The target is a cysteine dioxygenase family protein from an Alphaproteobacteria bacterium: MSDCTYDLLQLVADLRQITGEESDESRIVRRVAPLVRKFAETSRLVTETHDRHDESQGFTLHLLHEEPDHSNAVFLFAWLPGRGTPAHNHKTWGVVVGIEGEERETWWRRIDDGMRPGYAQLDRVSERRLTPGGISSFLSDDIHTVWNDTDSVSWSLHVYGRHINHTGRSEFDPVAKTEKAYVLNVE
The binder is a minibinder of 63 residues, and its starting sequence was: MSAREILAKVKEYYEKRLGKVKVIFMFRQGNYYLVVFRSKDSKSRYLAIVNEEGNVVYEERLR

Co-folded model of the target and the binder:
């Protein structure tokens, strides 16, 4: 490798180094975010097809890398038009970069004490859009909703401290005030 | 080669080895391409890194 590109193998190697050196999520995210941005700046989606068998989910997760213990996971997400997630956390740190198209993000704050099983009360904090090259990052307990409110498929690269089906994370219904386990289909 | 020609060459290479494949996506990464595809028979997914001549220089079976 003699050019100025930053590919998936280099990103994985740097993830291993950073997470081997740092244990604090905020420090990890600050070091990882510029690398994930560099990946997006030197990579361009040039061919895509979309598998429609995940219509009930509304988006497709393509796992590209994880360690044997499920750490340092890298996914590519494809978001169907008009579809998105419930409000959810990750129970790990995450860095997301827009690849193509746009996504809306709504950020929530949990305002109950977390001591009643199945119950959660959330306040809406903010909303913003993630565009190509844009970075969204978060820590274990941050809660957001992601929605593709456009008429075309959008793509984003997601880097997590651990494979998101292996963190014990939750989804939330802010209207019904519920919390339950959140597990996704992964390609 | 164009991205389309790269894709065709990679698909031909893997179909000789794995049977019919479906390319899921391809990224251009400088002078290389990252290609993710699925075997239709086994359902297994693969990641390949391909140079600008369409030759595979790295391959990994995904989960």
């Amino acid at each position: 490798m003699s050019d100025c590109t930053y590919d998936l193998l280099q990103l994985v190697a740097d993830l291993r180094q950073i997470t081997g050196e740092e244990s604090d999520e905020s420090r990890i995210v600050r070091r990882v975010a510029p690398l994930v941005r560099k990946f997006a700046e030197t990579s361009r989606l040039v061919t895509e097809t979309h598998d429609r068998h995940d219509e009930s989910q509304g988006f497709t997760l393509h796992l590209l890398h994880e360690e044997p213990d499920h750490s340092n996971a890298v996914f590519l997400f494809a978001w169907l038009p008009g579809r998105g997630t419930p409000a959810h956390n990750h129970k790990t740190w995450g860095v997301v970069v827009g690849i193509e198209g746009e996504e809306r993000e709504t950020w929530w704050r949990r305002i109950d004490d977390g001591m009643r099983p199945g119950y959660a009360q959330l306040d809406r904090v903010s909303e913003r859009r993630l565009t190509p090259g844009g970075i969204s990052s978060f820590l274990s307990d941050d809660i957001h909703t992601v929605w593709n409110d456009t008429d075309s498929v959008s793509w984003s690269l997601h880097v997590y401290g651990r494979h998101i089906n292996h963190t014990g994370r939750s989804e939330f219904d802010p209207v019904a005030k519920t919390e339950k386990a959140y597990v996704l289909n992964v390609e | 080669m164009s991205a389309r020609e790269i894709l065709a060459k990679v698909k031909e290479y893997y179909e000789k080895r794995l049977g019919k494949v479906k390319v899921i996506f391809m990224f251009r990464q400088g002078n290389y391409y990252l290609v993710v595809f699925r075997s239709k028979d086994s359902k297994s997914r693969y990641l390949a890194i391909v140079n600008e001549e369409g030759n595979v220089v790295y391959e990994e079976r995904l989960r």

Every structure described here was modelled, and each effect on binding is a computational call drawn from how a structure prediction model scored the interface; nothing was measured.

The site on the target is mixed in character. Leu8, Leu9, Phe39, Leu45, Leu63, Leu64, Leu76 and Trp155 give it a greasy, partly aromatic surface. Around them lie polar and charged residues: Asp7, Thr42, Ser43, Arg44, Thr49, Arg52, His62, His65, Glu66 and Glu187.

The starting binder met this site mainly with its first strand. There Phe25 lay against target His62, Leu64, Leu76 and Trp155, while Phe27 touched Ser43, Arg44, Leu45, Leu76 and Ile99. Backbone hydrogen bonds from Ile24, Met26 and Arg28 tied the strand to target Thr49, Val46, Thr47 and Arg44. Elsewhere, binder Arg38 and Arg63 formed salt bridges with target acids, and Arg45 hydrogen-bonded to the backbone of Leu63 and Glu187.

The first mutant carried Phe27 to Leu, in the middle of that strand. Given this mutation, the model expected improved binding, and the mutant became the parent. Phe27 had reached target Leu76 and Ile99; Leu27 gave those up, kept Ser43, Arg44 and Leu45, and met Phe39. A smaller hydrophobic side chain probably suits this patch, since the gain came despite the loss of backbone bonds from Ile24 and Met26 to the target.

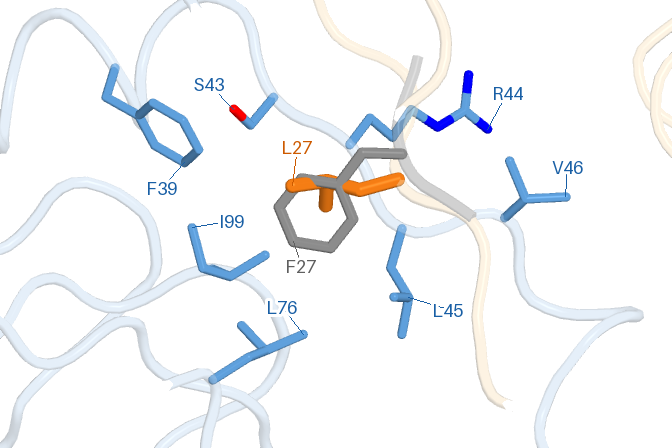
Close-up of Phe27 to Leu, with the old side chain in gray, the new one in orange and target residues, including Phe39, Ser43, Arg44 and Leu45, in blue. Throughout, dashed lines are the polar contacts of just the one model drawn; only those that persist from model to model count as bonds in the text.

Next came Phe25 to Tyr, two residues earlier in the strand. Predicted binding deteriorated sharply versus the parent, which stayed in place. Tyr25 still touched target His62, Leu64 and Leu76, as Phe25 had, but Leu27 lost Phe39 and Arg45 lost its bond to the Leu63 backbone. Tyrosine adds a polar hydroxyl to phenylalanine's ring, and that may sit poorly among these largely hydrophobic neighbors.

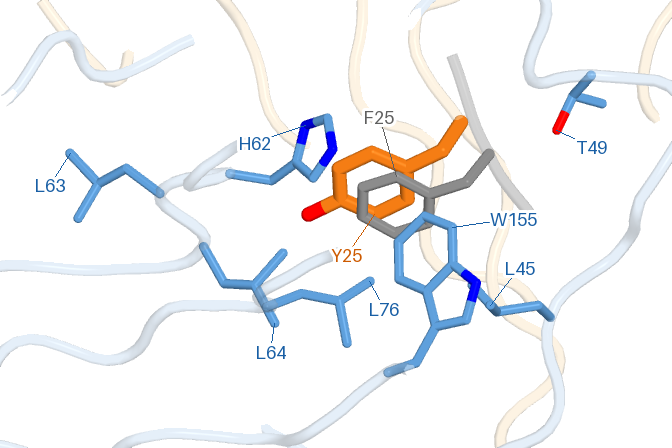
Close-up of Phe25 to Tyr, with target His62, Leu64, Leu76 and Trp155 among the residues drawn.

Tyr32 to Gln changed the second strand. Computationally, the binder carrying it bound favorably compared with the parent, and it became the new parent. Tyr32 had made only slight contact with target Asp3, whereas Gln32 hydrogen-bonded to Asp7. A polar amide is a natural partner for an acidic side chain, which may account for the gain.

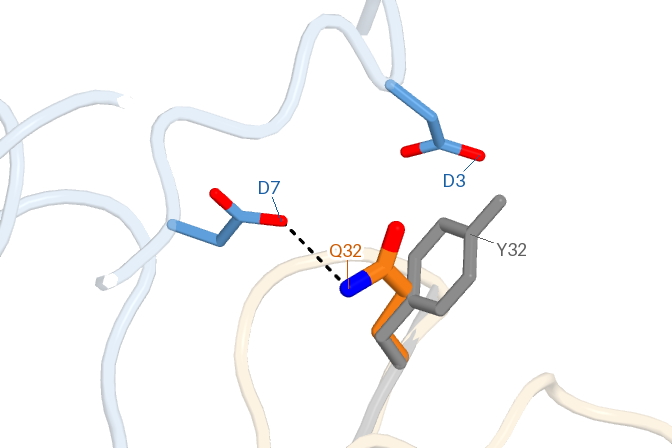
Close-up of Tyr32 to Gln, with target Asp3 and Asp7 drawn.

Three first-strand mutations then arrived together: Ile24 to Leu, Phe25 to Val and Gln29 to Asn. Their predicted effect on the binder's hold on the target was a tighter one, and all three were carried forward. Leu24 exchanged a backbone bond with target Thr49 for contact with Glu187. Val25 kept His62 and Leu76, lost Leu64 and met Trp155. Gln29 had bonded to Ser43 through its side chain and to Thr5 through its backbone; Asn29 bonded to Thr42, Ser43 and the Tyr6 backbone, and touched Asp7 and Phe39. The richer polar network around Asn29 may have helped, but the mutations were not separated, so none can claim the credit. The Gln32 bond to Asp7 was absent from this model.

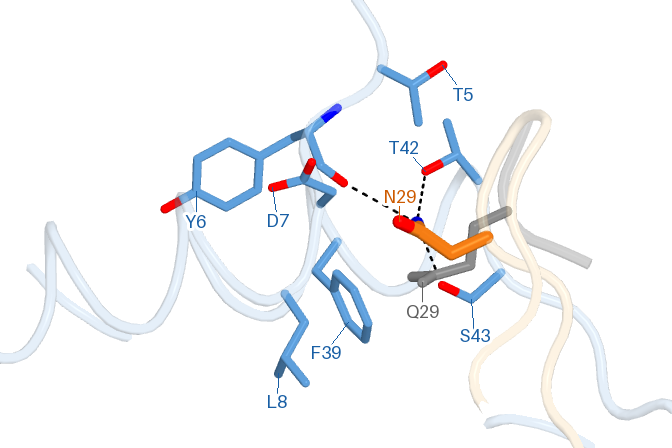
Close-up of Gln29 to Asn, with target Tyr6, Asp7, Phe39, Thr42 and Ser43 among the residues drawn.

Another triple mutant combined Lys22 to Arg, Val25 to Gly and Asn29 to Met, again in the first strand. With these mutations, the model expected much diminished binding, and the parent was kept. Arg22 gained a salt bridge with target Glu187, yet Gly25 made only faint contact with His50 and Leu64, and Met29 lost every hydrogen bond Asn29 had made, keeping only contact with Asp7 and Ser43. The binder also shifted on the target. Losing a hydrophobic side chain at 25 and a polar one at 29 may both have hurt, though the mutant cannot divide the blame.

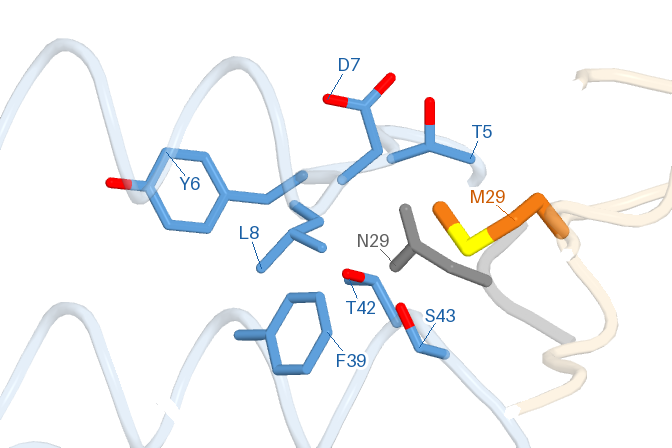
Close-up of Asn29 to Met, with target Tyr6, Asp7, Phe39, Thr42 and Ser43 among the residues drawn.

Val23 to Thr was tried alone, near the start of the same strand. Predicted binding held steady versus the parent, which was retained. Val23 had rested against target Thr49, and Thr23 made only marginal contact there. The two side chains are similar in size, and this contact probably counted for little.

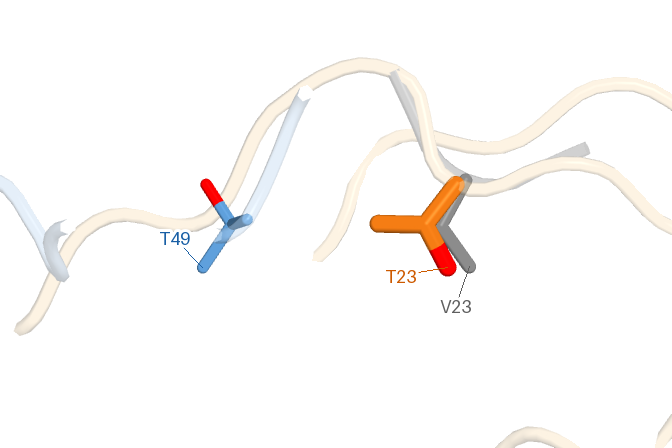
Close-up of Val23 to Thr, with target Thr49 drawn.

Arg45 to Lys followed, on the third strand. Computationally, this mutant bound comparably to the parent, which stayed. Arg45 had hydrogen-bonded to the backbone of target Val186 and Glu187; Lys45 kept only the Glu187 bond, along with contact with that residue. Both side chains are positively charged, and a positive charge beside Glu187 may be what matters most here.

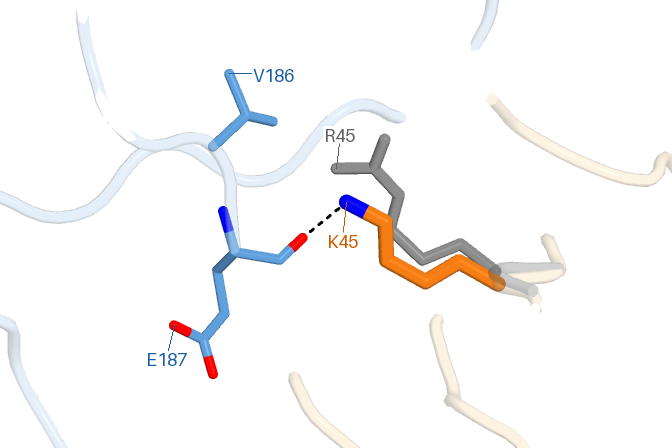
Close-up of Arg45 to Lys, with target Val186 and Glu187 drawn.

Val50 to Ala also lay on the third strand. The predicted hold on the target was neither tighter nor looser, and the parent was unchanged. Neither side chain had a steady target contact. Neighboring Ile49 lost its contact with target Leu9, with no visible cost in the prediction.

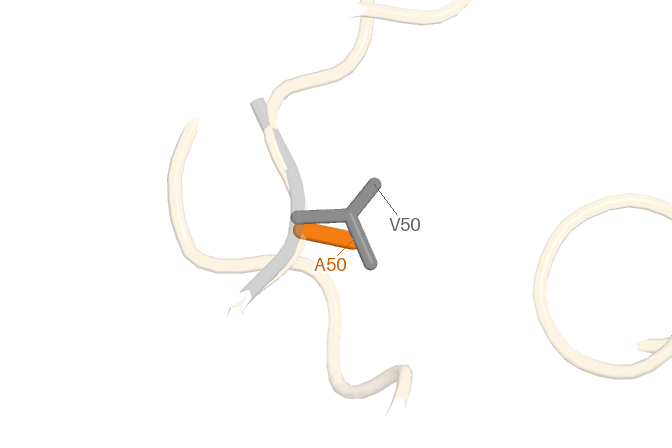
Close-up of Val50 to Ala, where no target residue is close enough to be drawn.

The following mutant joined Lys9 to Arg and Lys11 to Arg, both in the helix, with Glu60 to Ser on the fourth strand. Given this set, the model expected unaltered binding, so the parent remained. The helix positions touched nothing on the target before or after, and kept their charge. Glu60 had hydrogen-bonded to target His65, while Ser60 had no steady contact. That bond apparently added little, unless another change masked its loss.

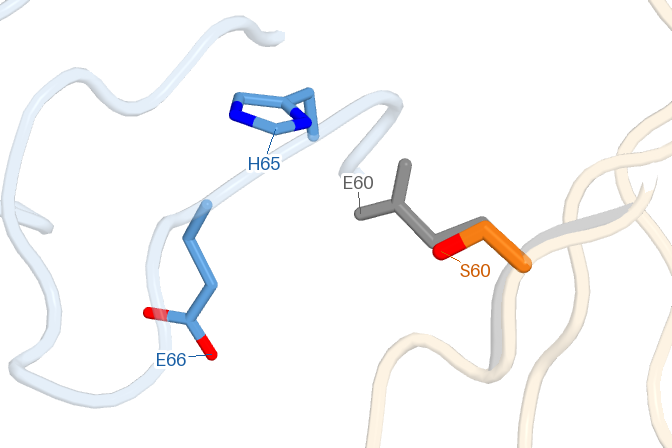
Close-up of Glu60 to Ser, with target His65 and Glu66 drawn.

Arg28 to Lys returned to the first strand. Predicted binding again matched that of the parent, which was kept. The backbone bond with target Arg44 survived, and Lys28 also lay against Arg44. Both versions carry a positive charge, so the swap changed little in chemical character.

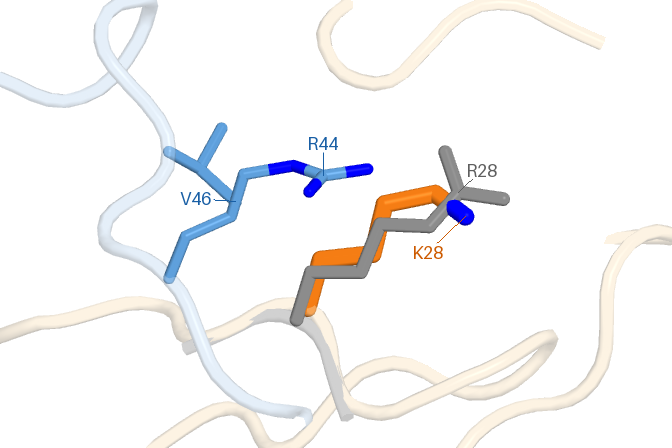
Close-up of Arg28 to Lys, with target Arg44 and Val46 drawn.

Ile6 to Val altered the helix. Computationally, this binder was on a par with the parent, which stayed. Neither side chain had a steady target contact, and the mutation merely trimmed one hydrophobic residue to a slightly smaller one.

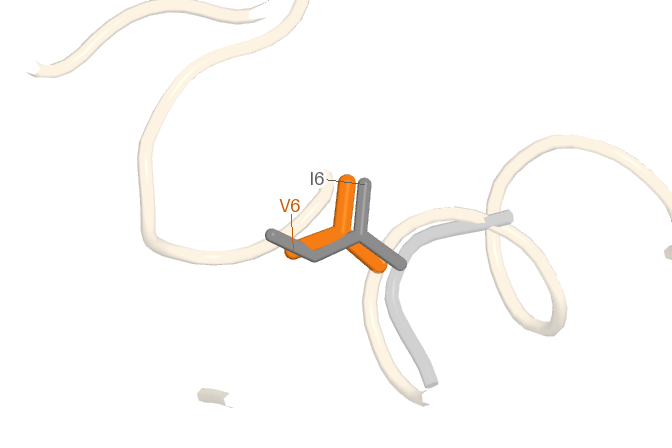
Close-up of Ile6 to Val, where no target residue is close enough to be drawn.

Lys22 to Trp, Arg28 to Tyr and Gly30 to Leu were then combined. The predicted hold on the target was looser, and the parent was retained. Trp22 found no steady contact. Tyr28 lay against target Arg44 and Leu30 against Thr5 and Thr42, with both backbone bonds preserved, but Asn29 lost its bond to the Tyr6 backbone. Three bulky side chains may have disturbed that polar contact, though which one mattered is unknown.

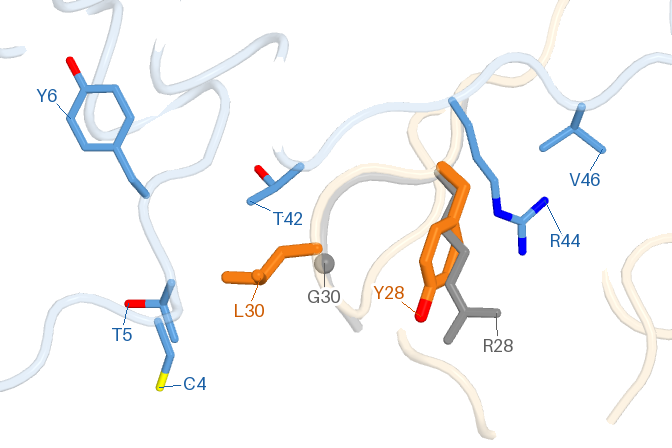
Close-up of Arg28 to Tyr and Gly30 to Leu, with target Thr5, Tyr6, Thr42 and Arg44 among the residues drawn.

Another combination held Leu24 to Phe, Asn31 to Tyr in the adjoining loop, and Glu60 to Leu. With it, the model expected diminished binding, and the parent stayed. Phe24 left target Glu187 for His62 and regained the backbone bond with Thr49. Tyr31 had no steady contact, and Leu60 lost the bond to His65. Since several contacts were also gained, the contacts do not clearly explain the decline.

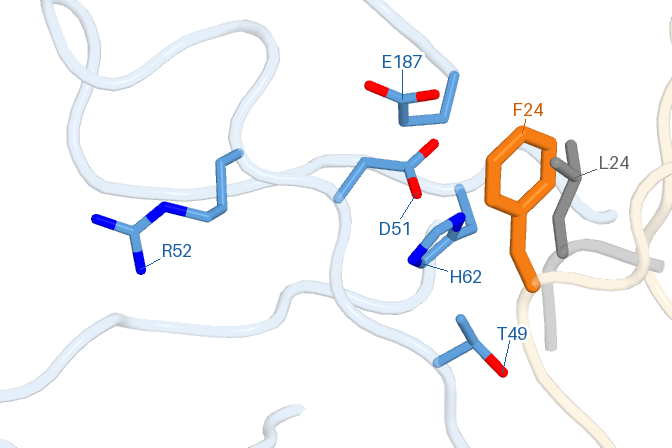
Close-up of Leu24 to Phe, with target Thr49, His62 and Glu187 among the residues drawn.

Tyr13 to Glu placed a negative charge on the helix. Predicted binding was essentially level with the parent's, and the parent was kept. Neither residue had a steady target contact, which fits the lack of effect despite a drastic change in chemistry.

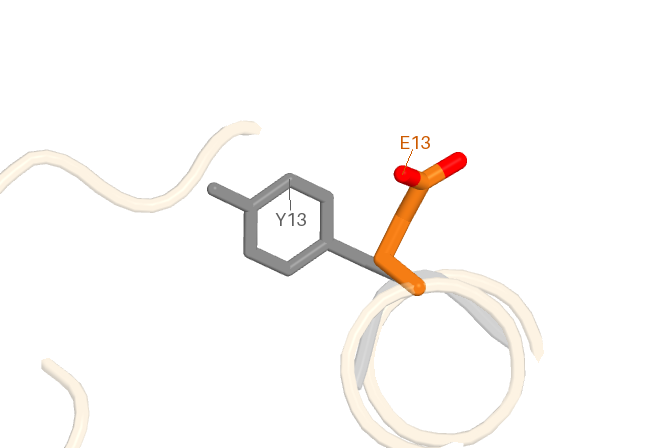
Close-up of Tyr13 to Glu, where no target residue is close enough to be drawn.

Ile6 to Val came back alongside Leu34 to Ile, on the second strand, and Asp41 to Lys, in a loop. Computationally, this mutant bound comparably to the parent, which was not replaced. Ile34 kept target Leu8 and added Phe39, while Leu62 lost Leu64. Leucine and isoleucine are equally greasy and alike in size, so an even result is unsurprising.

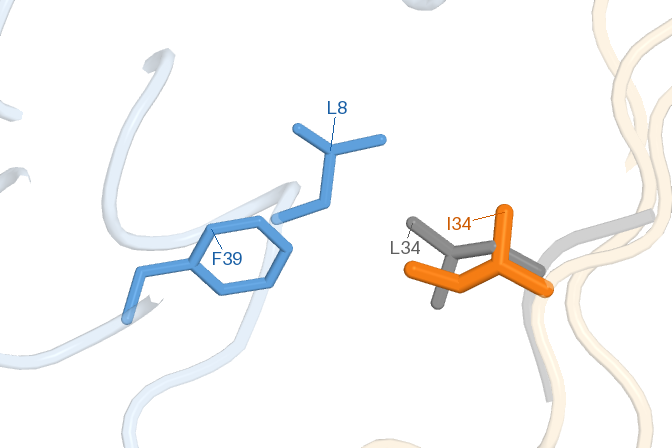
Close-up of Leu34 to Ile, with target Leu8 and Phe39 drawn.

The overall best was therefore the mutant that brought in Leu24, Val25 and Asn29 on top of Leu27 and Gln32. It was predicted to bind far better than the starting design, with a confidently modelled interface: MSAREILAKVKEYYEKRLGKVKVLVMLRNGNQYLVVFRSKDSKSRYLAIVNEEGNVVYEERLR

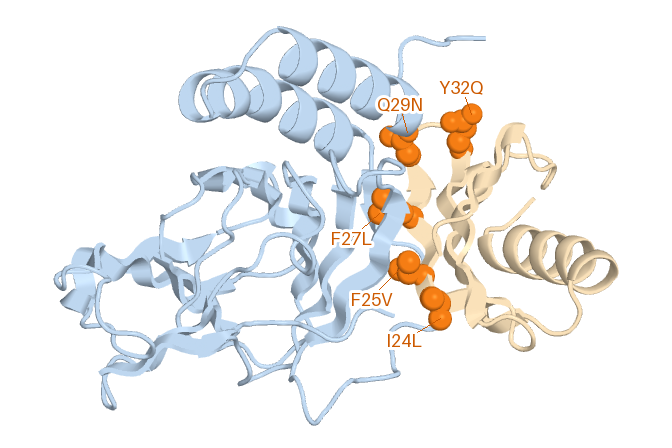
The whole final complex, with the target in pale blue, the binder in pale orange and the side chains that differ from the start as orange spheres.

The predictions favor a binder whose first strand carries the interface. Position 27 wants a medium hydrophobic side chain, with leucine preferred to phenylalanine. Position 25 wants a purely hydrophobic one: valine served in the best design, tyrosine was far worse, and glycine fell within a combination that failed badly. At 29, asparagine suits the polar edge formed by target Tyr6, Thr42 and Ser43, while methionine is best avoided, though both verdicts come from combined mutations. Leucine at 24 carries the same doubt. Glutamine at 32 was favored on its own, even if its bond to Asp7 did not last.

Positions 28 and 45 accept either arginine or lysine, and 34 appears to accept either leucine or isoleucine. Bulky hydrophobic residues spread across 22, 28 and 30 are a poor bet as a group. Helix positions facing away from the target tolerated change, so they offer little leverage on predicted binding.